# Reshaping a minibinder for NADH-quinone oxidoreductase

The starting design is a 63-residue minibinder with three helices, set against NADH-quinone oxidoreductase from Bacteroidota. Its second helix lies across the target's strands, and its third rests mainly on a helical patch beside them.

Target sequence, possibly a single domain: MNTDEILKNIKDAFVSDVIDILKKSETRVIISIKPSSLLQIAEYVFKKLEFRFIIATANHTKKGFEILYHFSKDEIGLIANLHVVLPVEKPEIESLSNMFSATNWIEREMHELYGIVFKNHPEPKKLISEGNWAEGVYPYRREFK

Starting binder: NEFEKEIIKLGKMMGFSKEEIKEIISAIKAADEDFEDGGKAREFFLKAFRRGAEERMKERENQ

Binder F35 sits on the strands, and binder F44 reaches into a largely hydrophobic cluster that includes target I106, M110, L113 and Y114. Salt bridges surround these contacts.

All structures and outcomes here are computed rather than measured, with each effect judged by comparing modelled interfaces. Each trial is compared with the parent, the best design so far.

## Trial 1

What does E36G do in the binder's loop after helix 2? It gives a predicted gain and is carried forward. The glutamate pairs with target K63 but also lies near target E66, while glycine has no steady contact. Relief from repulsion, or a more flexible loop, may outweigh the lost salt bridge.

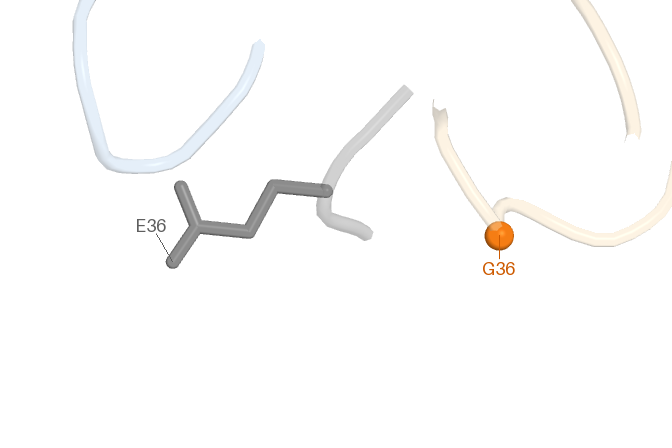
E36G, with the old residue in gray and the new in orange; target residues, blue in close-ups, are too distant to appear here. In every panel, a dashed line is a polar contact in that particular model; some don't hold up in repeat predictions, and the text doesn't count them.

## Trial 2

How does M14L fare in helix 1? Predicted affinity is lower, so M14 stays. Both side chains rest against target W105, and the contacts leave the difference unexplained.

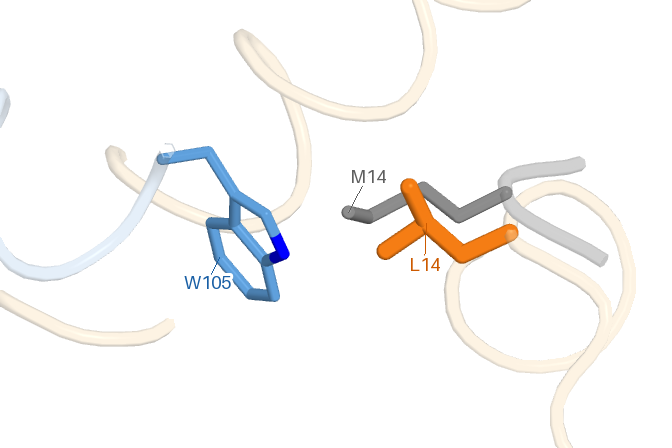
M14L beside target W105.

## Trial 3

What happens with F35D in helix 2 and D37K in the following loop? The pair brings a large predicted loss and is dropped. In the parent, F35 lies against target A58, N59, E66 and L68, while D37 bonds with target N59 and R142. The variant cannot be placed reliably. An acid near E66 and a base near R142 could both be repelled, but their effects cannot be separated.

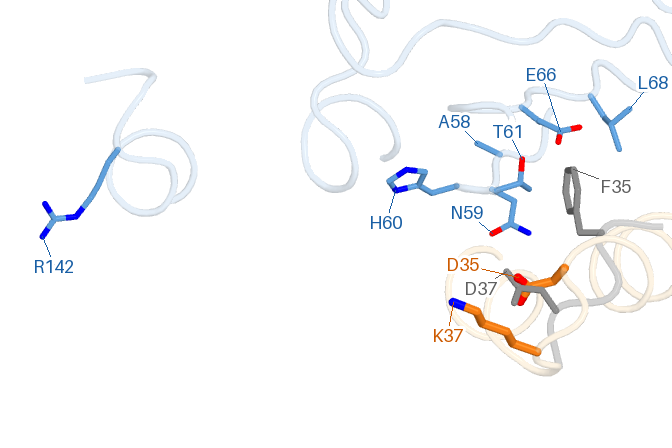
F35D and D37K with target A58, N59, E66, L68 and R142.

## Trial 4

What about E23Y with F35T, both in helix 2? Predicted affinity is far lower, and the parent stands. The binder's position becomes uncertain. Tyrosine cannot reproduce the salt bridge to target R52, and threonine offers less packing surface than phenylalanine, so either swap could contribute.

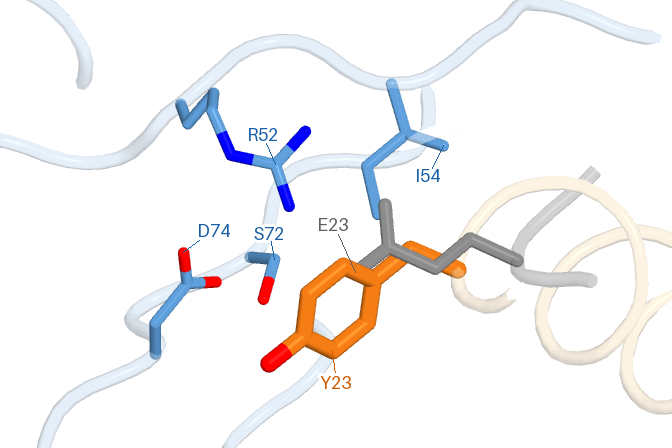
E23Y among target R52, I54, S72 and D74.

## Trial 5

How does helix 3 take A48I? The result is a predicted loss, and the swap is set aside. Alanine touches target W105 and E109, and isoleucine also reaches I55 and I106. However, binder F44 and F45 both lose contact with target I106, which may reflect crowding among these neighbors.

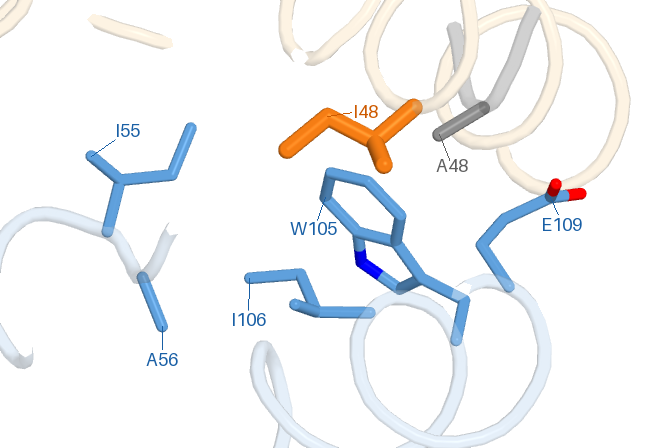
A48I with target I55, W105, I106 and E109.

## Trial 6

What comes of combining E23D and A30D in helix 2? Predicted affinity is higher, and both enter the parent. The shorter D23 keeps the salt bridge to target R52 while no longer sitting close to the acidic target D74. Binder A30 only grazes target R28, whereas D30 forms a salt bridge with it. Both changes plausibly improve the charge match, though neither is tested alone.

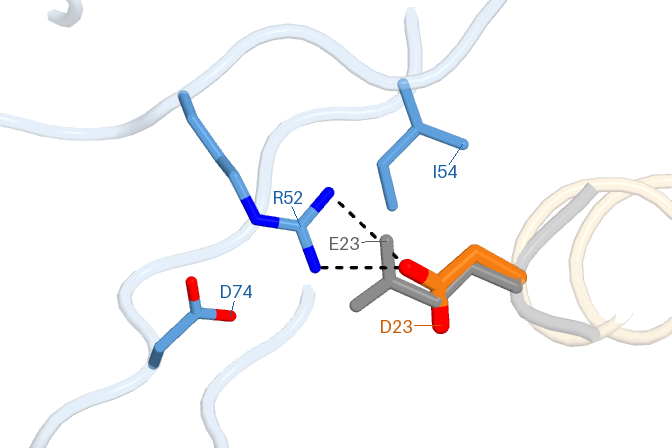
E23D near target R52, I54 and D74.

## Trial 7

What if D23E in helix 2 accompanies A48M in helix 3? Together they give a predicted loss, so neither is kept. E23 still pairs with target R52 but again approaches target D74. M48 retains alanine's partners, while binder F44 and F45 lose touch with target I106. Repulsion, crowding or both could be responsible.

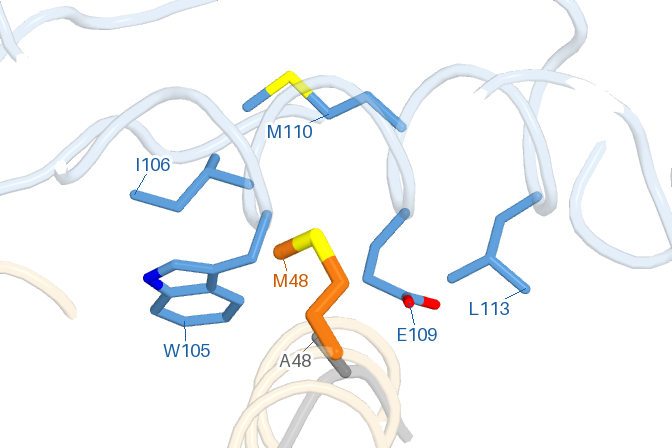
A48M with target W105, I106, E109, M110 and L113.

## Trial 8

What is the effect of R51W in helix 3? It lowers predicted affinity, and arginine remains. Tryptophan still lies against target E109 and E112 but cannot form arginine's salt bridge to E109. This acidic patch appears to favor a positive charge.

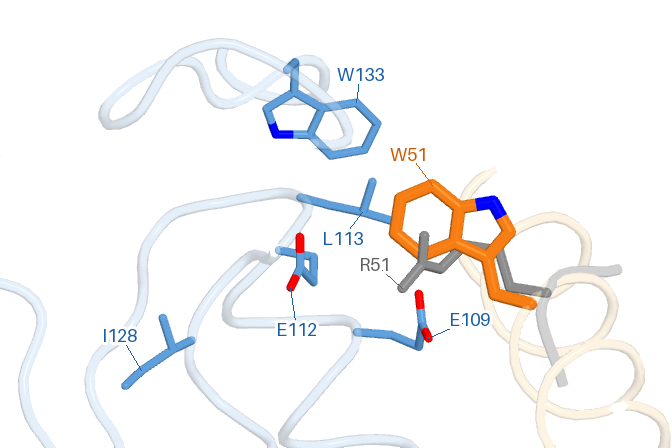
R51W beside target E109, E112 and L113.

## Trial 9

Where does F45M in helix 3 lead? It yields a large predicted gain and joins the parent. Methionine meets the same target residues as phenylalanine: I55, T57 and I106. A flexible hydrophobic chain may fit between strand and helix better than a rigid ring, although the contacts alone do not explain the gain.

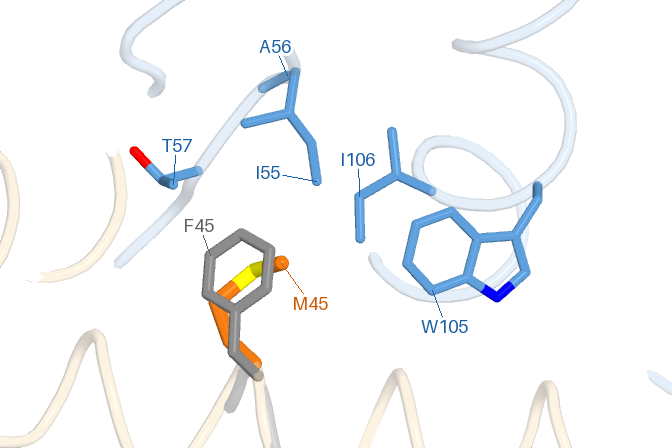
F45M among target I55, T57, W105 and I106.

## Trial 10

How does A41Q in helix 3 turn out? It produces a predicted loss and is discarded. Alanine only brushes target A58 and N59, while glutamine hydrogen-bonds to the A58 backbone. Meanwhile, binder D34, D37 and M45 lose their contacts with target I30, R142 and T57, respectively. Making room for the new bond may cost more than it returns.

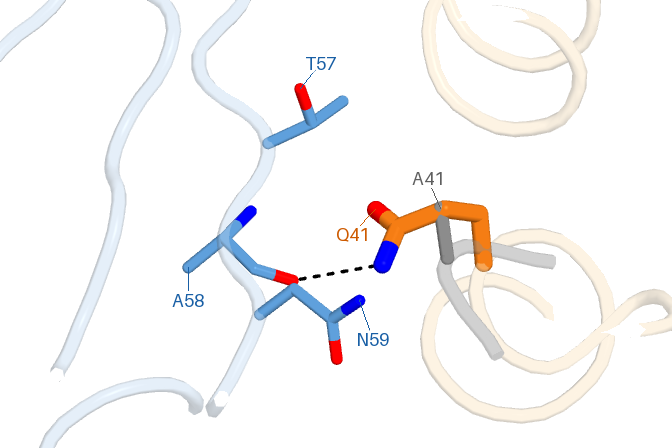
A41Q beside target T57, A58 and N59.

## Trial 11

What does F35H do in helix 2? Predicted affinity falls sharply, so F35 stays. The binder shifts, and histidine leaves phenylalanine's site to touch target K62 and make a backbone hydrogen bond with target R142. Binder D23 and A27 also part from target R52 and H70, although binder E20 picks up R52. The nonpolar ring seems to help hold the parent's pose.

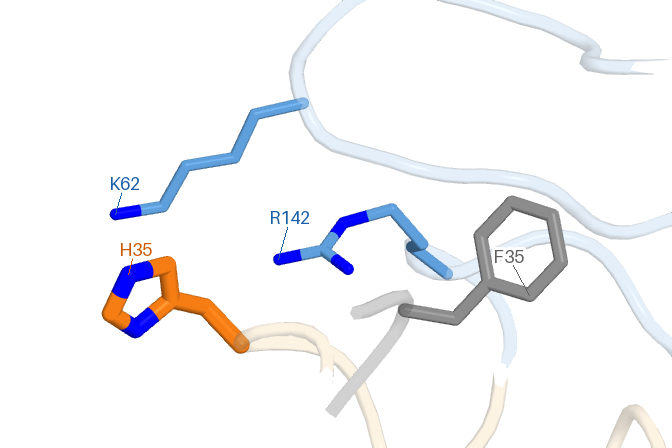
F35H with target K62 and R142, the old binder overlaid on the new pose.

## Trial 12

How does A48I fare now that the parent carries M45? Predicted affinity is about unchanged, and the parent is retained. Isoleucine keeps alanine's contacts with target W105 and E109. Binder R51 gains a salt bridge to target E112, while binder F44 and M45 lose some packing. The contrast with trial 5 suggests that this swap's cost depends on the surrounding sequence.

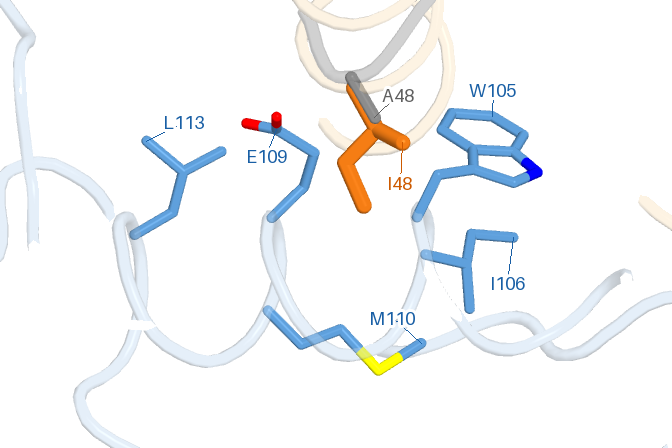
A48I with target W105, I106, E109, M110 and L113.

## Trial 13

What follows from A48Y? A large predicted loss rules it out. Tyrosine adds target I106 to alanine's partners, but binder F16 separates from target W105, and binder F44 and K47 from target Y140. The ring is probably too bulky for this close approach.

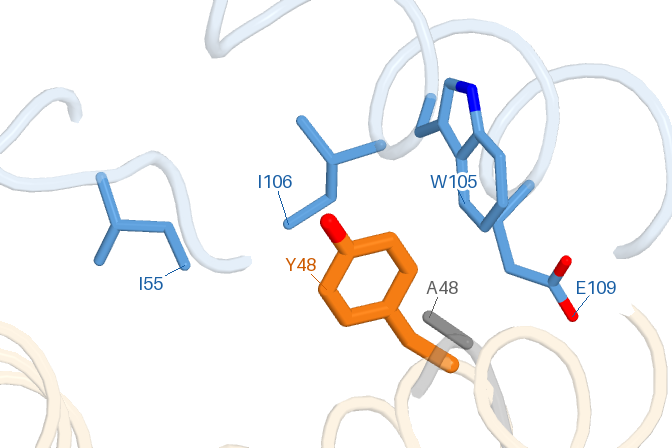
A48Y among target I55, W105, I106 and E109.

## Trial 14

What if A48G removes the side chain? Predicted affinity is much lower, and alanine stays. Glycine scarcely reaches target W105 and E109, and binder F44 loses target Y140. Alanine's methyl group likely fills a small space while also stabilizing the helix.

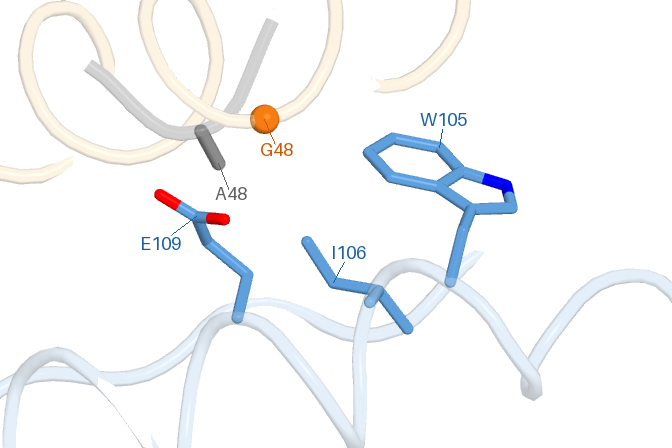
A48G beside target W105, I106 and E109.

## Trial 15

How does the polar swap A48Q compare? It brings a large predicted loss and is not kept. Glutamine touches target I106 and E109 but leaves W105. Binder F44 loses some packing, and binder D37 loses its salt bridge to target R142. A long polar chain seems poorly suited to this tight, partly hydrophobic spot.

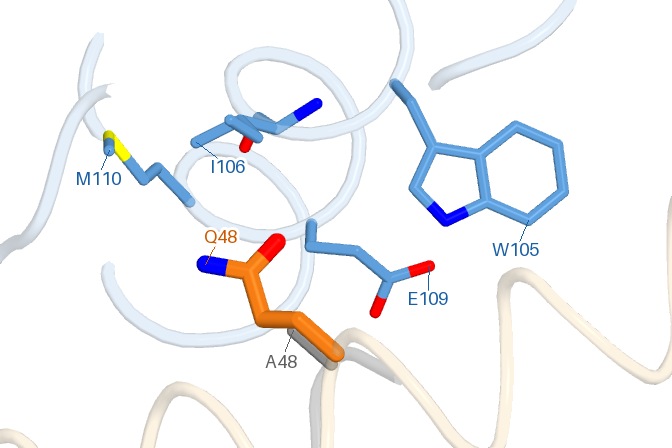
A48Q with target W105, I106, E109 and M110.

## Trial 16

And what of A48V? Predicted affinity is lower, leaving the parent in place. Valine keeps alanine's partners, but binder F44 loses target I106 and binder E55 no longer pairs with target R108. The branched side chain may alter how helix 3 sits, though isoleucine's tolerance in trial 12 means branching alone is no explanation.

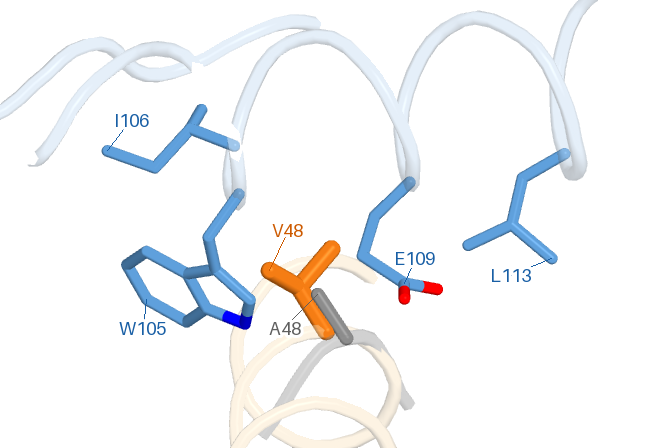
A48V near target W105, I106, E109 and L113.

## Trial 17

What does D37T do in the loop before helix 3? It gives a predicted loss, so D37 remains. Threonine preserves the hydrogen bond to target N59 and nestles against it, but gives up the salt bridge to target R142. The negative charge appears to matter here.

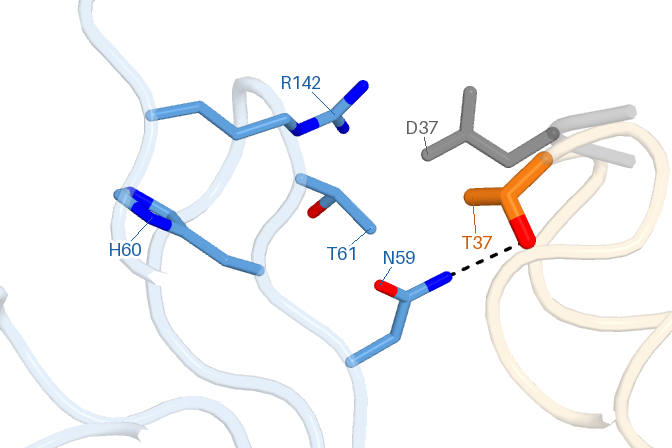
D37T with target N59, H60, T61 and R142.

## What this target wants from a binder

The best design overall comes from trial 9 and carries E23D, A30D, E36G and F45M. Its predicted affinity is far higher than the starting design's, and its interface is modelled with confidence.

Final binder: NEFEKEIIKLGKMMGFSKEEIKDIISAIKDADEDFGDGGKAREFMLKAFRRGAEERMKERENQ

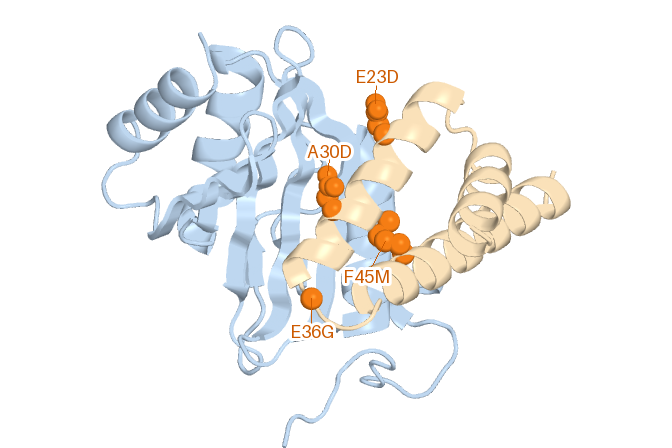
The final complex, with the target in pale blue, the binder in pale orange and the side chains that differ from the start as orange spheres.

The predictions favor a hydrophobic center built on binder F35 against the strands, M45 against target I55, T57 and I106, and A48 against target W105 and E109. Methionine is strongly preferred to phenylalanine at 45, and no replacement tried at 48 beats alanine. Binder F44 is deeply engaged with the helical patch, though no swap tests it.

Around that center, the predictions favor complementary charges: binder D37 facing target R142, binder R51 facing target E109, and binder D23 and D30, introduced together, near target R52 and R28. At binder position 36, glycine is preferred to a glutamate lying near target E66.

They argue against polar replacements for binder F35, leucine at 14, glutamine at 41, and removing the charge at 37 or 51. At position 48, glycine, glutamine and tyrosine are especially costly. A new contact is best weighed against what its neighbors lose, since several swaps add one and still lower predicted affinity.